The target is the glycine cleavage system H protein of Treponema denticola.

Target sequence: MEIKEDVKYLESHEWFKKEGNIGIIGISDYAQSEMGDVVFIELPEVGDEVTADKACATVESVKAVFEIISPMTGKVVEINEELLDAPEKINEDAFGSWFFKVELKGESSKLMDAGKYKGLCK

Starting nanobody, numbered sequentially: QVQLVESGGGLVQPGGSLRLSCAASGFTVGLGIMIWVRQAPGKGPEWIAYIRGKKVVNRDDSTKGRFTISRDNAKNTLYLQMTSLKPEDTALYYCARLFARTFEIAYRGPGTQVTVSS

Modelled complex:
């Protein structure tokens, strides 16, 4: 199980990376392992607004739907279209499989560093 | 834990109205695809209407114009407003969340019975 030190996490296992005024979201390696094989993802559209701590996307396995909670507030500026065609890449490389990017207006106050997040993964 | 609980069914006379409610927990009604389905004894399920984002798609011509699907995102609740009820509307009505990939039912409630009879 991989935990990246250079990103922050929500308790619900989304990772957040800030690059200037752009925030980037994906799910942790722990999250993809708990979901099992990912067969579908639905992402917001470019131009959509997302709100910190609100559901913003879904991931599907063959048996379940998982809601993805936004770590940030702002306008979606880019989506990872590779995941629409090949959602299993999330299982292969969770941190390389970023979901979408946001022009930031705010961040969740619930974001934690990798050290604290590691204690949630068992 | 995902749970859907329908309510508002009951016995009503022909021409009457009912509003069914579907309270959801464990997921967000406003995110994804929500549907009302009915099933009468001895018949297959009938898809009434679904809502996805801002779009409503009516699936059943016999209820179109009489039944209206809606939702209240603040209450995380789906509704079916039924008017001009007929005996043939007698059925078990249930709400469901669909897989976006396949349009198959991912989660459904136990349903609420609607009986239209004199």
């Amino acid at each position: 199980m991989e935990i990246k030190e250079d990103v922050k996490y929500l308790e619900s296992h989304e990772w957040f990376k800030k690059e200037g005024n752009i925030g980037i979201i994906g799910i942790s390696d722990y999250a993809q392992s708990e979901m099992g094989d990912v067969v579908f993802i639905e992402l917001p559209e470019v131009g959509d607004e997302v709100t910190a701590d609100k559901a913003c996307a879904t991931v599907e396995s063959v048996k379940a739907v998982f809601e993805i909670i936004s770590p940030m507030t702002g306008k979606v500026v880019e989506i990872n279209e590779e995941l629409l065609d090949a959602p299993e890449k999330i299982n292969e490389d969770a941190f390389g499989s970023w979901f979408f990017k946001v022009e930031l207006k705010g961040e969740s106050s619930k974001l934690m560093d990798a050290g604290k997040y590691k204690g949630l993964c068992k | 834990q995902v749970q859907l609980v329908e309510s508002g069914g009951g016995l009503v006379q022909p021409g009457g109205s009912l509003r069914l409610s579907c309270a959801a927990s464990g997921f967000t009604v406003g995110l994804g695809i929500m549907i009302w389905v009915r099933q009468a004894p001895g018949k297959g399920p009938e898809w009434i209407a679904y809502i996805r984002g801002k779009k409503v798609v009516n699936r059943d011509d016999s209820t179109k114009g009489r039944f209206t699907i809606s939702r209240d995102n603040a209450k995380n609740t789906l509704y079916l407003q039924m008017t001009s009820l007929k005996p043939e509307d007698t059925a078990l009505y249930y709400c469901a969340r669909l897989f976006a990939r396949t349009f198959e039912i991912a989660y459904r409630g136990p349903g609420t019975q609607v009986t239209v009879s004199s």

All structures and binding effects here are computed rather than measured, and may be mistaken.

## Mutant 1: R52→Y, G53→R

Both changes lie in the binder's CDR2, where R52 forms a salt bridge with target E42 and G53 has no stable contact. Predicted binding is reduced relative to the starting design, which remains the running best. Y52 rests against E42 and hydrogen-bonds to it, while R53 pairs with target E42 and E45. Moving the positive charge along by one residue apparently fails to make up for R52 here.

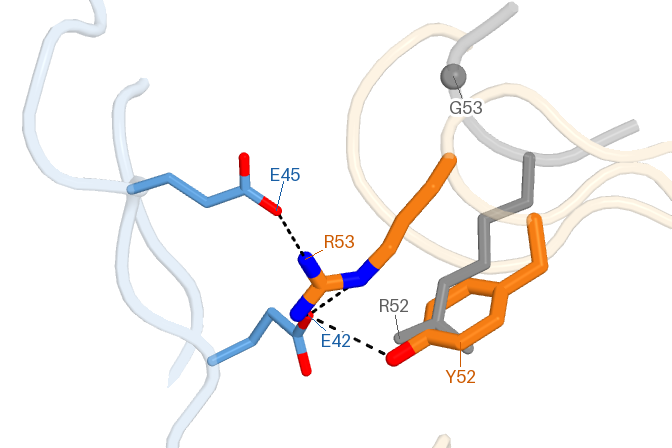
R52→Y and G53→R, with old side chains in gray, new ones in orange, and target E42 and E45 in blue. Throughout, dashed lines are the polar contacts of just the one model drawn; the text goes by what most predictions agree on, which may be fewer bonds.

## Mutant 2: R52→Y, K55→R, N58→F

Of these CDR2 residues, only R52 consistently touches the target, at E42. The calculation strongly disfavors the mutant and finds no reliable binding pose. The lost salt bridge is a plausible cause, though the changes are not separated.

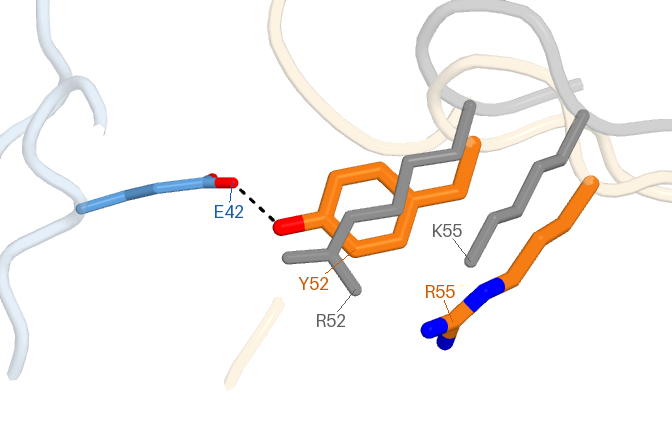
R52→Y and K55→R, shown with target E42.

## Mutant 3: G53→R, R101→Y

Binder G53 has no regular partner, while R101 in CDR3 lies against target V39 and F40. Predicted binding is essentially unchanged, and neither change is kept. R53 forms a salt bridge with target E42 and a hydrogen bond to the backbone of target L43. Y101 retains the packing and adds a backbone hydrogen bond with target E60. Extra contacts need not bring a net gain.

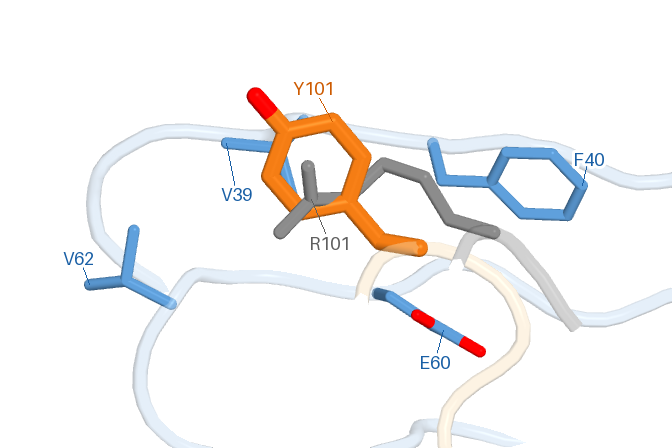
R101→Y beside target V39, F40, E60 and V62.

## Mutant 4: R52→Y, R101→Y

Tyrosines replace the arginine paired with target E42 and the one resting on target V39 and F40. This is predicted to diminish binding. Y52 packs against E42, and Y101 touches V39 and makes a backbone hydrogen bond with target E60. Removing positive charge probably costs attraction to this acidic surface.

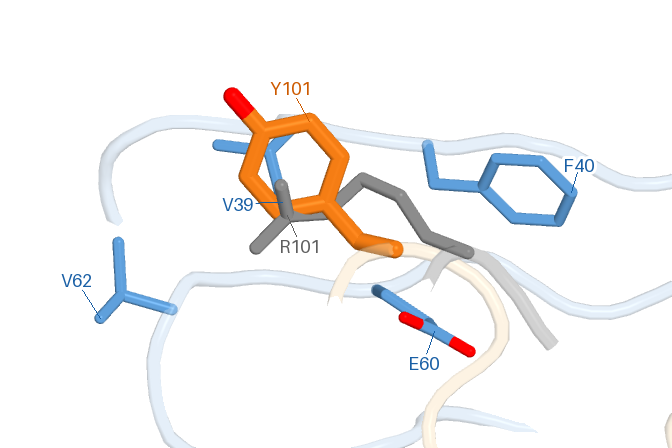
R101→Y with target V39, F40 and E60.

## Mutant 5: R101→Y

Binder R101, which contacts target V39 and F40, now changes alone. The computed effect is neutral, so the starting design stays the running best. Y101 covers the same residues and gains the backbone bond with target E60. The position seems to use nonpolar surface, which either an arginine's carbon chain or a tyrosine's ring can supply.

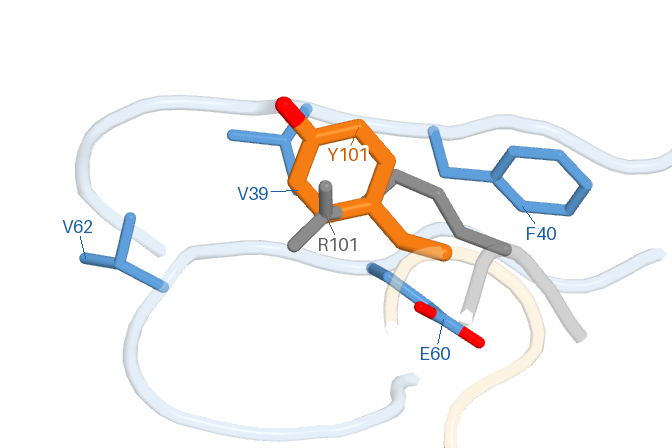
Target V39, F40, E60 and V62 around R101→Y.

## Mutant 6: F99→L

In CDR3, F99 lies against target E60, K63, A64 and V65. Leucine greatly reduces predicted binding, leaving no dependable model of the complex. Both side chains are hydrophobic, so the size and flat face of the ring probably matter.

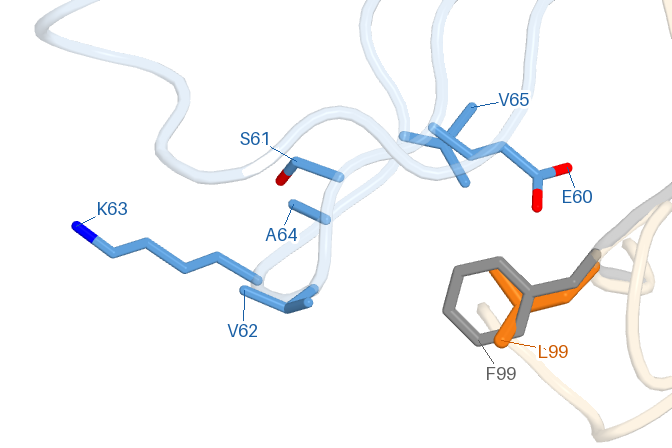
F99→L beside the target stretch from E60 to V65.

## Mutant 7: R52→Y

The binder's salt-bridge partner for target E42 is the only residue changed. The result is computed to be highly unfavorable, with no trustworthy pose. The starting design appears to depend on this charge pair. The milder losses in mutants 1 and 4 suggest that R53 and Y101 each cushion its removal.

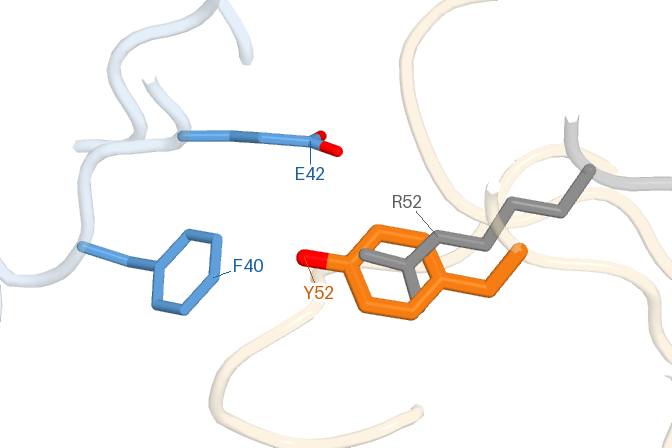
R52→Y near target F40 and E42.

## Mutant 8: N58→F, A100→P, T102→N

Binder A100 in CDR3 touches target F40 and makes a backbone hydrogen bond with target E60. Binder N58 and T102 have no lasting contacts. Predicted binding falls sharply, and the nanobody cannot be placed with confidence. Proline lacks an amide hydrogen and restricts the backbone, so it may disrupt the bond with E60, although the other changes could contribute.

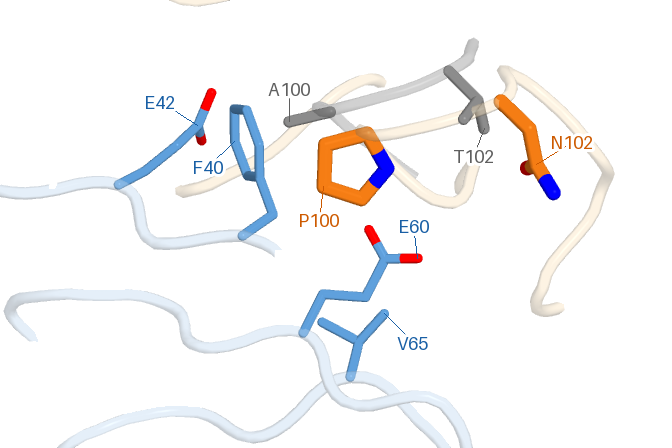
A100→P and T102→N with target F40, E42, E60 and V65.

## Mutant 9: L31→K, R97→E

L31 in CDR1 sits against target A55, A57, T58 and E67, and R97 in CDR3 forms a salt bridge with that same E67. The pair of changes is heavily disfavored by the calculation, and no clear pose emerges. Lysine brings charge to a partly nonpolar patch, while glutamate would face another acid. Either could be responsible.

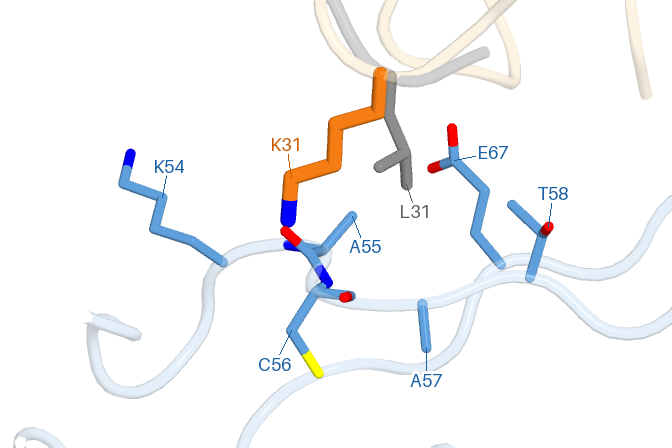
L31→K laid onto the earlier design's pose, with target A55, A57, T58 and E67.

## Mutant 10: L31→M, F99→W

Binder L31 covers the patch around target A57, and F99 the one around target A64. Although both replacements are hydrophobic, they are predicted to diminish binding greatly. The pose is uncertain. Tryptophan may be too bulky, or flexible methionine may fit poorly.

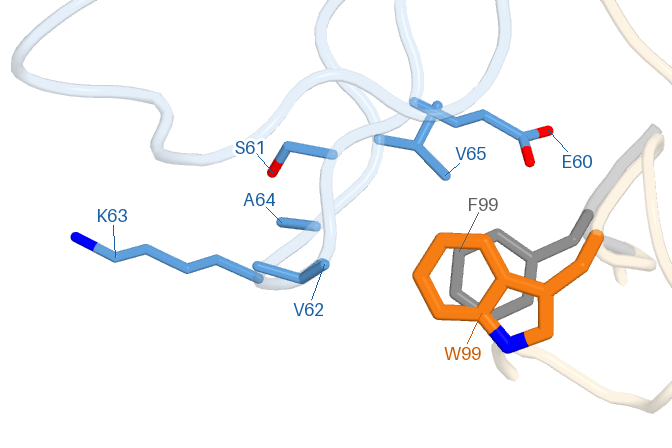
F99→W alongside target residues E60 through V65.

## Mutant 11: L31→R, Y107→I

Binder L31 contacts target A55, A57, T58 and E67. In CDR3, Y107 leans on target V65 and hydrogen-bonds to its backbone. Predicted binding is much reduced, without a reliable complex to inspect. Isoleucine cannot make tyrosine's side-chain hydrogen bond, and arginine may suit the leucine's patch poorly, but neither effect is isolated.

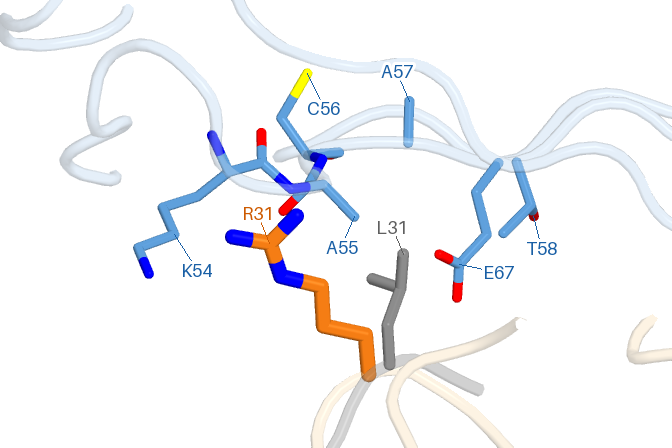
L31→R superimposed on the earlier design's pose, near target A55, A57, T58 and E67.

## Mutant 12: G53→R, R101→Y, A106→I

Binder G53 has no stable contact, R101 rests on target V39 and F40, and A106 in CDR3 only grazes target V65. Predicted binding is improved, and all three changes enter the running best.

R53 packs against target E42 and E45, forms a salt bridge with E42 and bonds to the target's L43 backbone. Y101 keeps the old packing and adds its backbone bond with target E60, while I106 now sits against V65. Only A106→I distinguishes this design from the neutral mutant 3, so it appears to make the difference in this setting, probably by extending a hydrophobic side chain to the valine.

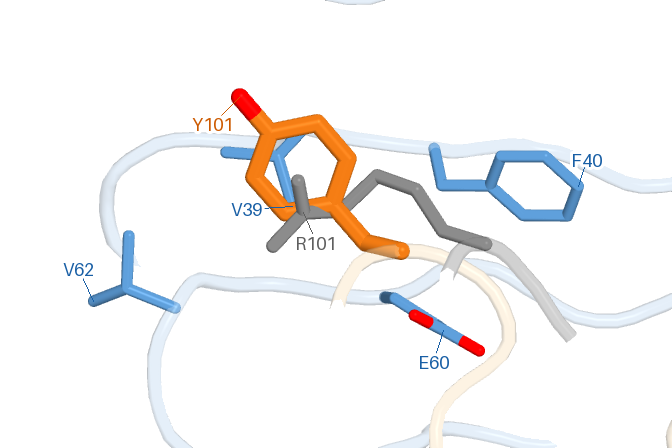
R101→Y next to target V39, F40, E60 and V62.

## Mutant 13: A100→Y

Binder A100 touches target F40 and has a backbone hydrogen bond with target E60. The calculation disfavors tyrosine relative to the new running best. Y100 keeps both interactions, but others shift. Binder F99 loses target K63, and Y101 loses its bond with E60. Binder L31 trades packing on target T58 for a backbone hydrogen bond, and R97 gains a salt bridge with E60. The larger ring may nudge the interface into a poorer overall fit.

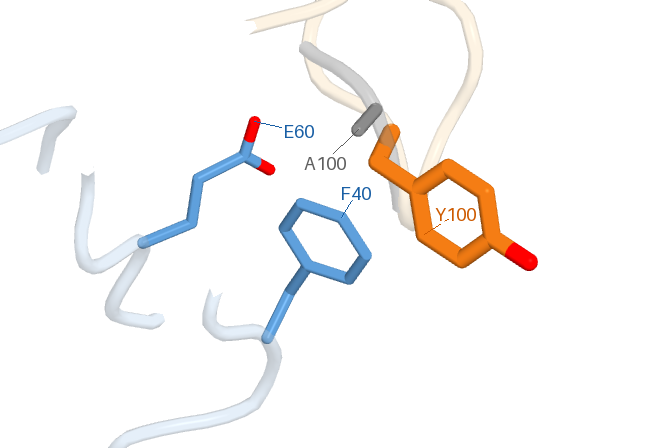
A100→Y with target F40 and E60.

## Mutant 14: R52→Y

Binder R52 still pairs with target E42, but now has R53 beside it. Here tyrosine is predicted to boost binding, and it joins the running best. Y52 lies against E42, and binder G32 gains a backbone hydrogen bond with that glutamate.

The same change is strongly disfavored in mutant 7. R53 probably now supplies the charge, freeing position 52 for packing. Yet mutant 1 shows that R53 is not enough, so Y101, I106 or both seem to be needed too.

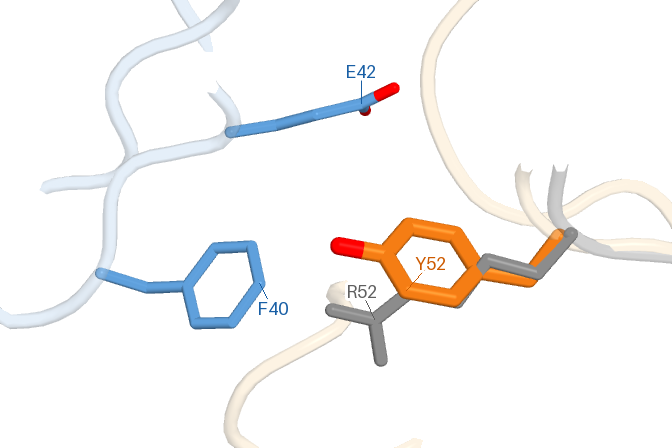
Target F40 and E42 beside R52→Y.

## Mutant 15: K54→E

Binder K54 in CDR2 has no persistent target contact in the running best. Reversing its charge is computed to be very unfavorable, and no convincing pose remains. This loop faces target E42 and E45, so repulsion is a likely reason, since charges interact without touching.

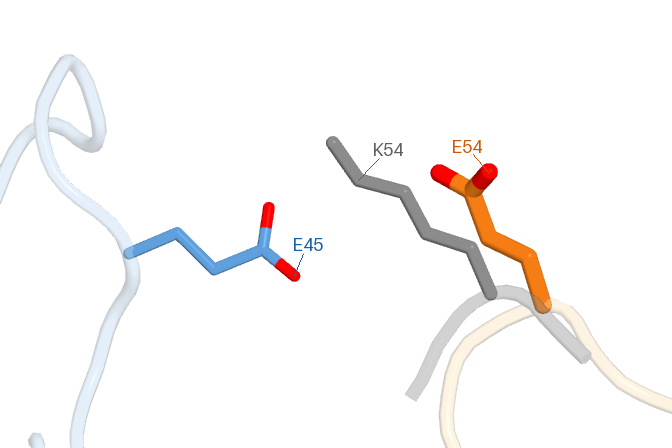
Binder K54→E and target E45.

## Mutant 16: G32→R, R97→Y

G32 in CDR1 makes a backbone hydrogen bond with target E42, while binder R97 at this stage only brushes target T58 and V65. Predicted binding drops steeply, and the binder's placement is unresolved. A long side chain at position 32 may crowd the backbone's close approach, or tyrosine may be a poor substitute for R97 near the target's acids.

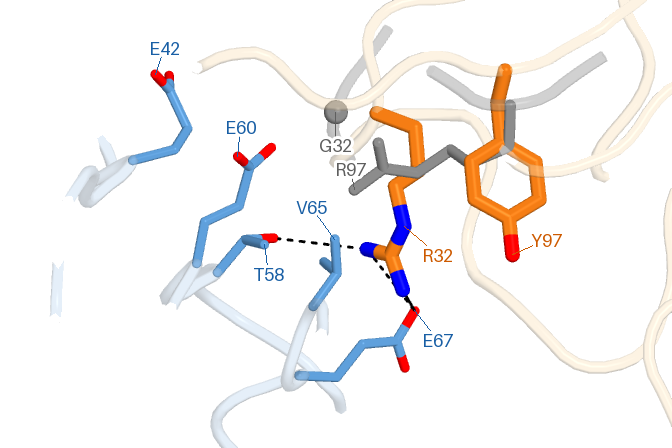
G32→R and R97→Y with target E42, T58, E60, V65 and E67.

## Mutant 17: F27→L, L31→V

In CDR1, F27 makes only glancing contact with target E67, and L31 lies on target A55, C56, A57 and T58. The calculation favors this mutant, which becomes the running best.

L27 still just skims E67, while V31 contacts A55, C56, T58 and E67. Binder T28 gains packing against A55. Binder R53 gains packing against target E42 and P44, but loses its bonds to target L43 and E45. Smaller hydrophobic side chains may let CDR1 settle more snugly, though neither change can be credited alone.

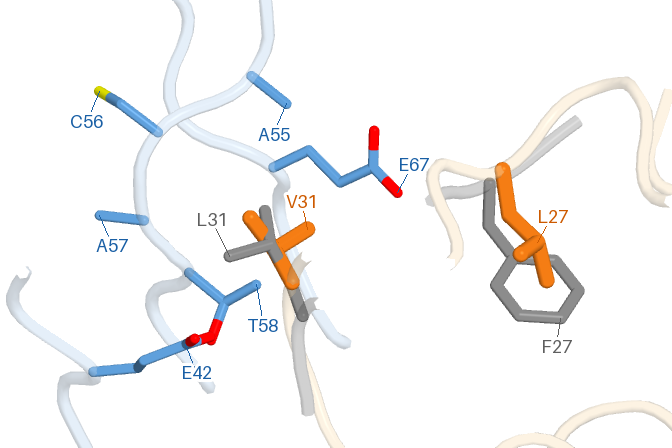
F27→L and L31→V with target A55, C56, A57, T58 and E67.

## What the predictions favor

The overall best design is mutant 17, carrying F27→L, L31→V, R52→Y, G53→R, R101→Y and A106→I. Its predicted binding is greatly improved over the start, and its interface is modelled with confidence.

Final sequence: QVQLVESGGGLVQPGGSLRLSCAASGLTVGVGIMIWVRQAPGKGPEWIAYIYRKKVVNRDDSTKGRFTISRDNAKNTLYLQMTSLKPEDTALYYCARLFAYTFEIIYRGPGTQVTVSS

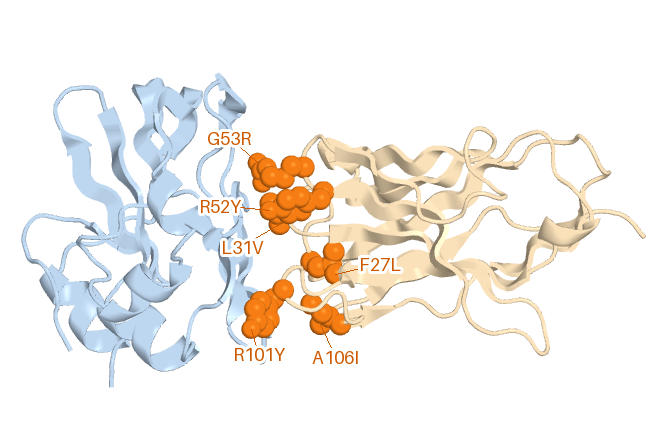
The final complex, with the target pale blue, the binder pale orange and side chains that differ from the start as orange spheres.

The predictions favor a binder that covers the nonpolar patches on the target's strands and meets the surrounding acids with positive charge. In CDR3, that means phenylalanine at 99 against target E60, A64 and V65, a small alanine at 100 on target F40, and isoleucine at 106 reaching V65. Position 101 accepts tyrosine or arginine against target V39, and binder R97 pairs with target E67.

In CDR1, the favored arrangement has T28 hydrogen-bonding to target E67, a compact hydrophobic valine at 31 together with leucine at 27, and G32 making a backbone bond with target E42. CDR2 does best when positively charged: in the final model R53 pairs with target E42 and D48, and binder K54 with target E45 and D48. Tyrosine at 52 is favored only where R53, Y101 and I106 accompany it.

The calculations argue against leucine at 99, tyrosine at 100, an acid at 54, and leaving target E42 without a positive partner. Charged residues or methionine at 31, arginine at 32, tryptophan at 99, proline at 100 and replacement of R97 or Y107 also look risky, though that evidence comes only from combined changes.